The starting design is a nanobody modelled against a thioesterase domain-containing protein, where it lies across several β-strands and an adjoining loop.

Target sequence: MATILESPFIDALGVQLIKAVDGESEVRMPLQESHMNTWGIAHGGVTMTLLDAALAIAARSVAGDGVGVVTVEMKVNFMQPGRGELSGFGRILHRSTTMAYCEGEIRDSEGHFVAKALGTFKYMKRLAVGRDIVRQKLRSDPAATPGPSDA

Starting nanobody: EVQLVESGGGLVQPGGSLRLSCAASGVISSNASSGWFRQAPGKGREFVATHSIIFSEPRTNYADSVKGRFTISRDNAGNSVYLQMNSLRAEDTAVYYCLFGFALSGGNPSSYQYWGQGTQVTVSS

Predicted starting complex, target first:
Amino acid sequence: MATILESPFIDALGVQLIKAVDGESEVRMPLQESHMNTWGIAHGGVTMTLLDAALAIAARSVAGDGVGVVTVEMKVNFMQPGRGELSGFGRILHRSTTMAYCEGEIRDSEGHFVAKALGTFKYMKRLAVGRDIVRQKLRSDPAATPGPSDA
Amino acid sequence: EVQLVESGGGLVQPGGSLRLSCAASGVISSNASSGWFRQAPGKGREFVATHSIIFSEPRTNYADSVKGRFTISRDNAGNSVYLQMNSLRAEDTAVYYCLFGFALSGGNPSSYQYWGQGTQVTVSS
Repeated sequence: MATILESPFIDALGVQLIKAVDGESEVRMPLQESHMNTWGIAHGGVTMTLLDAALAIAARSVAGDGVGVVTVEMKVNFMQPGRGELSGFGRILHRSTTMAYCEGEIRDSEGHFVAKALGTFKYMKRLAVGRDIVRQKLRSDPAATPGPSDA
Repeated sequence: EVQLVESGGGLVQPGGSLRLSCAASGVISSNASSGWFRQAPGKGREFVATHSIIFSEPRTNYADSVKGRFTISRDNAGNSVYLQMNSLRAEDTAVYYCLFGFALSGGNPSSYQYWGQGTQVTVSS
């Protein structure tokens, strides 16, 4: 039931999903004026959000129906200014029954490193609420703990 | 400023082979993706192959129409990219364009910042 880009925040930023398969992800984000800091480069929070989305999408790409992820922690190194269009990549480094350990990187259109991250995510089943309760009945990831992550 | 120069095109019989080369001048990130698109007469540009470095690992991607017949490679210095084309067919006839830029998926031309002038490949008996 969960879709990877059902987050209104992620949608409002203009994040585009390019790939989410086998524990890897690619997302893309054309930068707009509202994403810039006062220096005219991507705000650090925007870059962090794109990384969080990339890592979470990678973690979720191997999860079954009704299983999401929550971000436990993420460390980000900001290396170069973000301009133009950013590409975000995520991958699972290791997965246990309840956790995914991921890495991510952000590149500009010329391949320069903008930022890199390591992150830890917990698998959770979504809790049923109202009419969506019946959709939580699926147990497709044998290791996942219930609950979604908006990453 | 970056300039890309393709070479190695020509006329070849069906079943033959060609090796395309592309040399970049100027400053190109060692992590930039490189690739090839082609354009047959009366058709739009078609993705052929990409070579990129993601998570410090080389990644290659090919259009289904060339998979198993074409091989993309990049030299260790990173300023040249090659396309080895084997088992050529008439439908491979096109102008081939070298590209540099960054994308893991190779299907969107707007993902590539630098394009060459093109080199003609003609497969004909």

Residues are numbered sequentially along each chain, not by an antibody scheme. From CDR2, Ile54 rests on target Phe89, while Phe55 covers target Phe89 to Arg91 and Glu103 to Glu105. Binder Glu57 and Arg59 form salt bridges with target Arg91 and Glu24, respectively, and binder Asn31 and Ile53 make backbone hydrogen bonds to target Arg107. From CDR3, Phe102 and Leu104 also meet target Phe89, while Gln113 and Tyr114 reach target Glu110.

Every gain, loss or lack of change described here is a computational estimate rather than a measurement, as is every structure. Each design is made from, and compared with, the best one so far, called the template.

## Design 1

Does mutating Ser111 to Asp reduce the binder's predicted affinity for the target?

Prediction: Yes, it reduces it. In the template, this CDR3 serine hydrogen-bonds to target Arg28. Aspartate might seem a natural partner for arginine, but the variant has no reliable pose, so contacts cannot explain the loss.

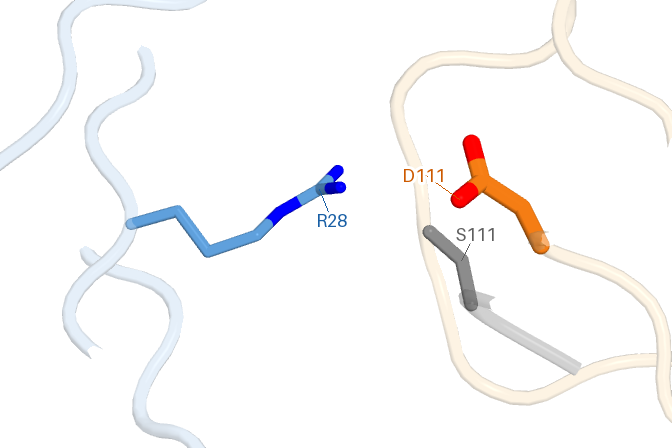
Ser111 to Asp beside target Arg28, with the old side chain gray, the new one orange and target residues blue. These views use one predicted model apiece and draw its polar contacts as dashes; the discussion ignores those that don't recur across predictions.

## Design 2

Can Ile54 to Leu with Phe55 to Tyr be regarded as beneficial for modelled engagement of the target?

Prediction: No, the pair is strongly detrimental. Both original CDR2 residues lie against target Phe89, and the variant cannot be placed with confidence. Shifting a branch and adding a hydroxyl are modest changes, which suggests a closely fitted patch, though either mutation could be responsible.

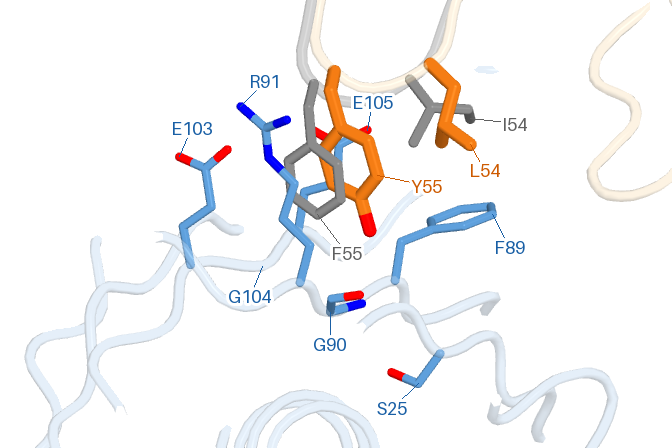
Ile54 to Leu and Phe55 to Tyr, with target Phe89, Arg91 and Glu105.

## Design 3

Would a variant with Ala32 to Leu, Glu57 to Arg, Pro58 to Asp and Gln113 to Asp be expected to bind less well than the template?

Prediction: Yes, far less well. In the template, Ala32 grazes target Glu110 and Gly111, Glu57 pairs with target Arg91, Gln113 leans on target Glu110, and Pro58 has no lasting contact. No dependable pose emerges for the variant. Arg57 and Asp113 could each face a like charge, and leucine could crowd the target loop, but these effects cannot be separated here.

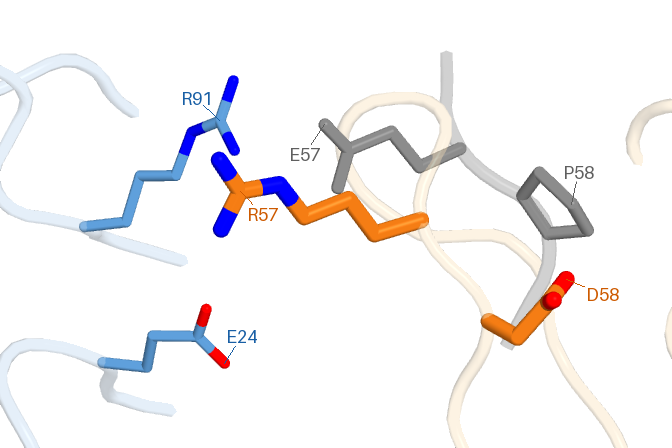
Glu57 to Arg and Pro58 to Asp, with target Glu24 and Arg91.

## Design 4

Do Asn31 to Ile, Phe55 to Asp, Phe102 to Ile and Ser105 to Asn together hurt or help predicted binding?

Prediction: They hurt it greatly. The aromatic rings flanking target Phe89 are gone, and the binder's position becomes uncertain, as does the fate of the backbone hydrogen bonds from positions 31 and 105 to target Arg107 and Glu26. Aspartate near target Glu103 and Glu105 is one plausible liability.

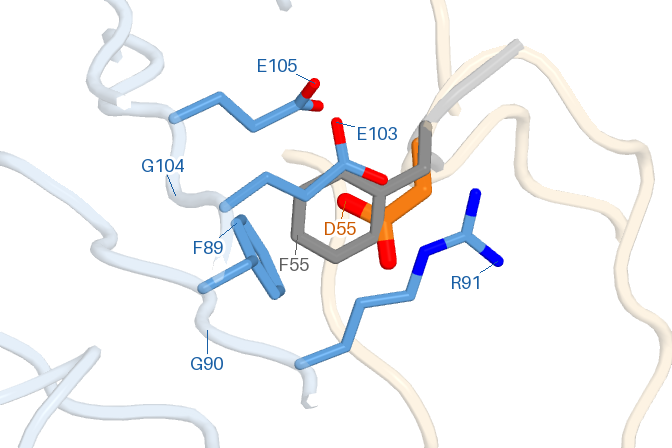
Phe55 to Asp, laid onto the template's pose, with target Phe89, Glu103 and Glu105.

## Design 5

Does combining Phe55 to Arg with Phe102 to Leu reduce computed affinity?

Prediction: Yes, it reduces it sharply. Both phenylalanines spread over the target's strands in the template, and no trustworthy pose is found without them. Arginine could in principle pair with target Glu103 or Glu105, but it would also approach target Arg91 and may be a poor substitute for a nonpolar ring.

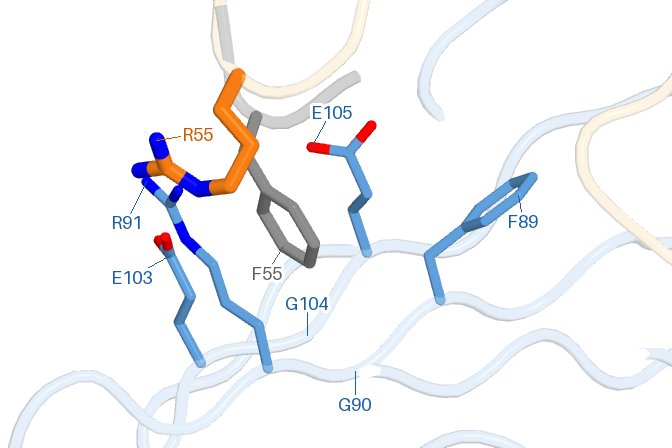
Phe55 to Arg, laid onto the template's pose, with target Arg91, Glu103 and Glu105.

## Design 6

Can Phe102 to Gly with Tyr114 to Lys be regarded as beneficial for predicted engagement?

Prediction: Yes, it is beneficial. Gly102 gives up the ring's contacts around target Ser87, Phe89 and Arg107 but keeps the backbone-to-backbone hydrogen bond with target Ser109. Lys114 loses the tyrosine's hydrogen bond to target Glu110, while binder Asn108 gains a backbone hydrogen bond to target Arg28.

The lost contacts do not explain an improvement. Perhaps glycine lets CDR3 settle more comfortably, although neither mutation is tested alone. This design replaces the starting one as the template.

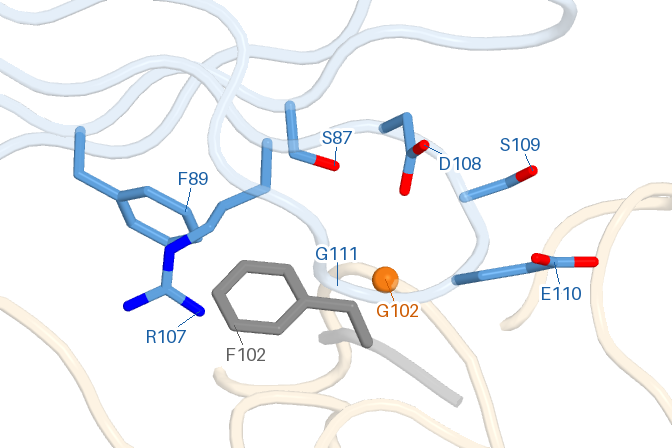
Phe102 to Gly, with target Ser87, Phe89, Arg107 and Ser109.

## Design 7

Would the Ser111 to Asp variant be expected to bind less well than this new template?

Prediction: Yes, less well. Ser111 has no steady partner here, and aspartate brings a negative charge close to target Glu85. Binder Asn108 also loses its bond to target Arg28, and binder Ser29 leaves target Gly111. Repulsion may be unsettling the fit in this template.

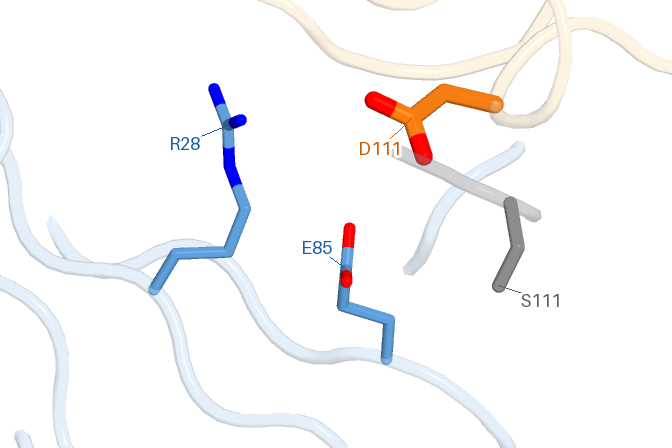
Ser111 to Asp, with target Arg28 and Glu85.

## Design 8

Does Gly101 to Leu hurt or help modelled binding?

Prediction: It hurts badly. This CDR3 glycine only brushes target Ser109, and the leucine variant yields no convincing pose. There may be no room for a side chain, or the loop may need a backbone shape that glycine adopts most easily.

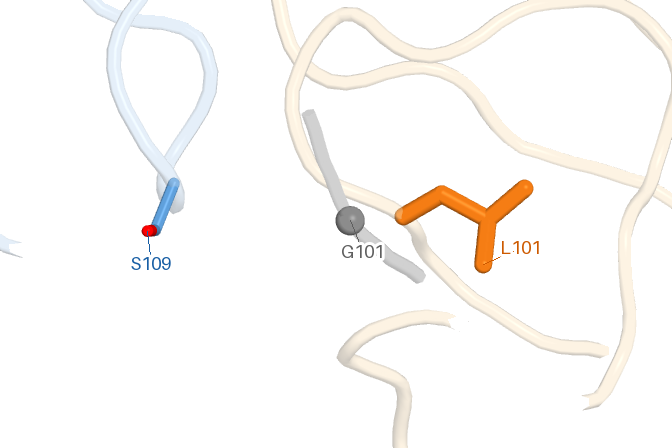
Gly101 to Leu beside target Ser109.

## Design 9

Do Leu104 to Phe, Ser111 to Asp, Gln113 to Asn and Lys114 to Tyr together reduce predicted affinity?

Prediction: No, they raise it. The pose shifts, and where Leu104 only skimmed target Glu26, Phe104 lies against target Ser87, Phe89 and Arg107, a surface once covered by binder Phe102. The other mutated positions had no steady contacts in the template. Now Asn113 hydrogen-bonds to target Glu110 and the backbone of target Ser109, the restored Tyr114 bonds to and rests on Glu110, and Asp111 just reaches target Arg28. Binder Ser105 takes over from Asn108 in making a backbone hydrogen bond to Arg28.

Aromatic packing and polar bonds probably both contribute, but no single mutation can be credited, and Asp111, unfavorable alone, may merely be tolerated. All four mutations pass into the new template.

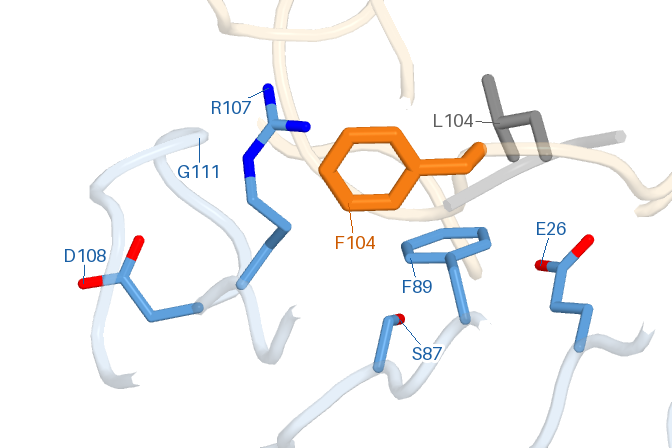
Leu104 to Phe, with target Glu26, Ser87, Phe89 and Arg107.

## Design 10

Can Ala32 to Leu be regarded as beneficial for computed engagement?

Prediction: No, it is highly detrimental. The CDR1 alanine lightly touches target Glu110 and Gly111. Leucine presses against Glu110, but binder Phe104 loses contact with target Arg107, and binder Ser105 loses its bond to target Arg28. The added bulk may prop the binder away from its preferred seat.

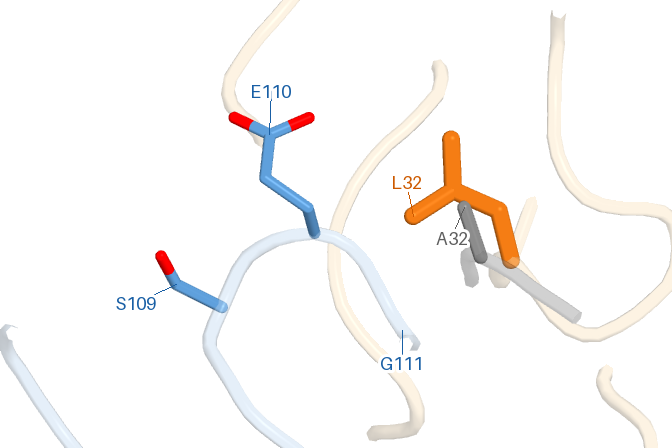
Ala32 to Leu, with target Ser109, Glu110 and Gly111.

## Design 11

Would the Gly106 to Ser variant be expected to bind less well than the template?

Prediction: No, it would bind better. Gly106 in CDR3 has no persistent contact, and serine makes only a glancing one with target Arg28. Elsewhere, binder framework residue Asn61 gains a hydrogen bond to target Lys19. The benefit may be indirect, with serine restricting a flexible loop. This design becomes the template.

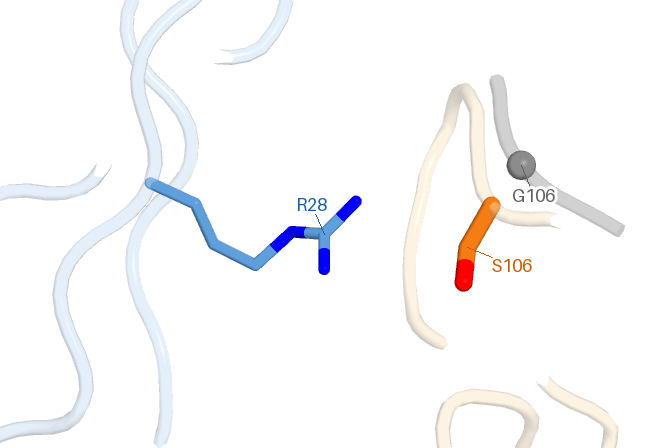
Gly106 to Ser beside target Arg28.

## Design 12

Does Glu57 to Arg hurt or help predicted binding?

Prediction: Neither, as it stays about the same. The salt bridge with target Arg91 gives way to neighboring positive charges. However, binder Arg59 leaves target Glu24 and Arg91 to pair with target Glu26 and rest on target Phe89, albeit near the target's positive Lys19. This rearrangement may offset the loss. The template keeps Glu57.

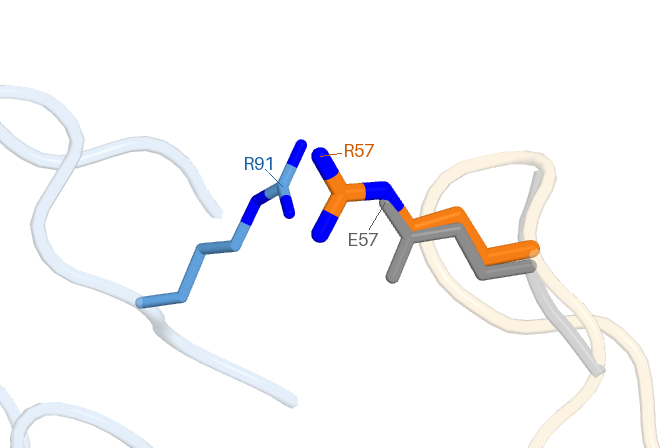
Glu57 to Arg beside target Arg91.

## Design 13

Do Ile54 to Arg, Arg59 to Asp, Phe104 to Ser and Ser105 to Thr together reduce modelled affinity?

Prediction: Yes, by a large margin. In a shifted pose, Arg54 stays on target Phe89 and forms salt bridges with target Glu24 and Glu26, though close to target Lys19. Asp59 loses the bridge to Glu24, and binder Asn61 its bond to Lys19. Ser104 hydrogen-bonds to target Glu26 and Arg28, the former partners of Ser105, while Thr105 scarcely reaches Glu26.

Binder Ala103 moves onto target Phe89 and Arg107, but a methyl group is probably a poor stand-in for the Phe104 ring. The new salt bridges apparently cannot cover the combined losses.

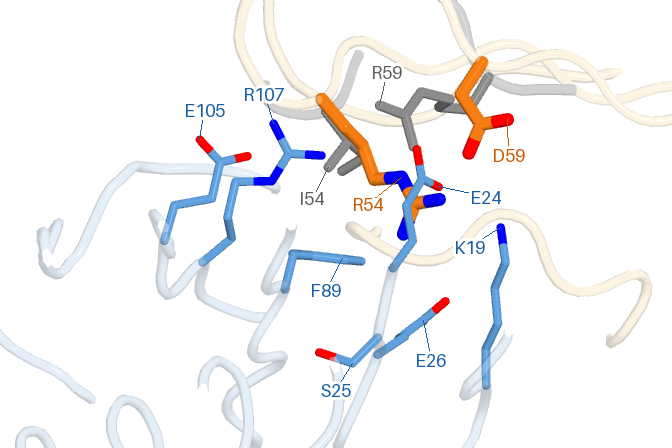
Ile54 to Arg and Arg59 to Asp, with target Lys19, Glu24, Glu26 and Phe89.

## Design 14

With Ser106 in place, can Ala32 to Leu be regarded as beneficial for predicted engagement?

Prediction: No, it is again highly detrimental. Alanine's light touch on target Glu110 and Gly111 becomes firmer packing against Glu110, this time with no contacts lost elsewhere. The losses in Design 10 are therefore unlikely to be the whole explanation. Crowding near the target loop or within the binder would fit both results, but the contacts do not establish it.

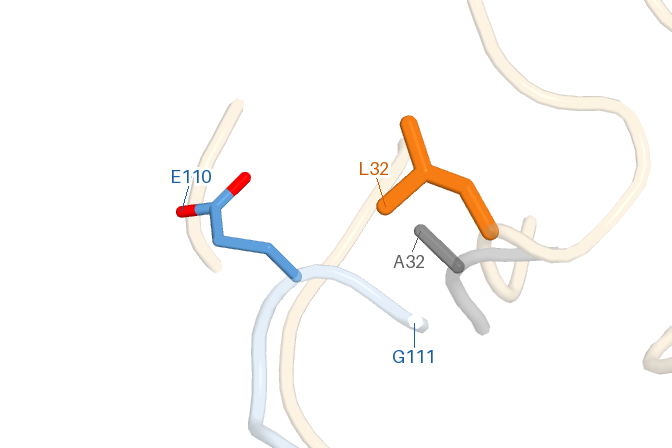
Ala32 to Leu, with target Glu110 and Gly111.

## Design 15

Would a variant with Asn31 to Ser, Phe55 to Tyr, Gly102 to Val and Ser106 to Leu be expected to bind less well than the template?

Prediction: Yes, far less well. In the template, Asn31, Phe55 and Gly102 make backbone hydrogen bonds to target Arg107, Glu105 and Ser109, respectively, and Ser106 grazes target Arg28. The variant cannot be positioned reliably. Tyr55 also appears in Design 2, which casts suspicion on its hydroxyl without isolating it.

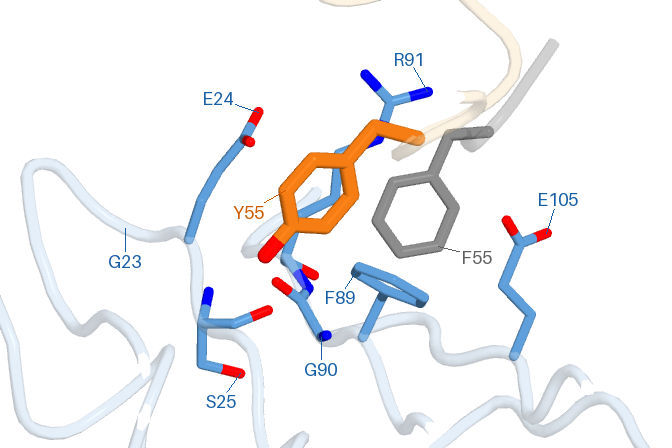
Phe55 to Tyr, laid onto the template's pose, with target Glu24, Phe89, Arg91 and Glu105.

## What the predictions favor

Design 11 is the best overall and is predicted to bind far better than the starting design. It carries Phe102 to Gly, Leu104 to Phe, Gly106 to Ser, Ser111 to Asp and Gln113 to Asn, all in CDR3.

Final nanobody: EVQLVESGGGLVQPGGSLRLSCAASGVISSNASSGWFRQAPGKGREFVATHSIIFSEPRTNYADSVKGRFTISRDNAGNSVYLQMNSLRAEDTAVYYCLFGGAFSSGNPSDYNYWGQGTQVTVSS

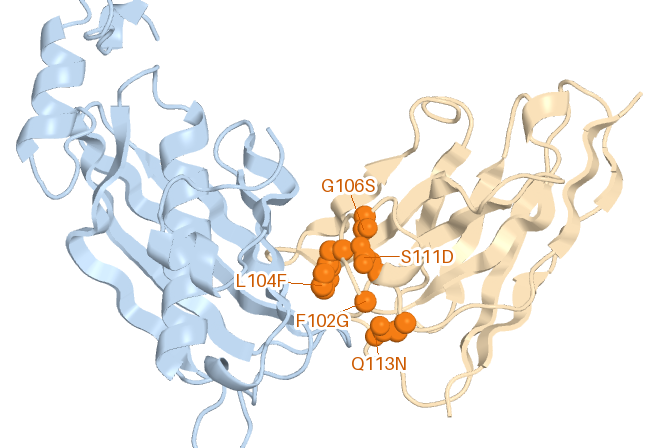
The whole final complex, with the target pale blue, the binder pale orange and side chains that differ from the start as orange spheres.

The predictions favor nonpolar packing around target Phe89, supplied by binder Ile54, Phe55 and Phe104. Backbone hydrogen bonds support it, from binder Asn31 and Ile53 to target Arg107, from Gly102 to target Ser109, and from Ser105 to target Glu26 and Arg28. Polar side chains suit the edges, where Asn113 and Tyr114 engage target Glu110 and Asn61 meets target Lys19. Serine is preferred to glycine at binder position 106.

Charge pairing depends more on context. Binder Asp111 forms a salt bridge with target Arg28 in the final complex but is unfavorable as a lone mutation in earlier templates, and the bridges from binder Glu57 and Arg59 can be lost or rearranged together at little predicted cost.

The clearest thing to avoid is leucine at binder position 32 or 101, where the predictions favor small residues. They also favor keeping Phe55 and Phe104, since every design that replaces either fares far worse, though always with other mutations alongside.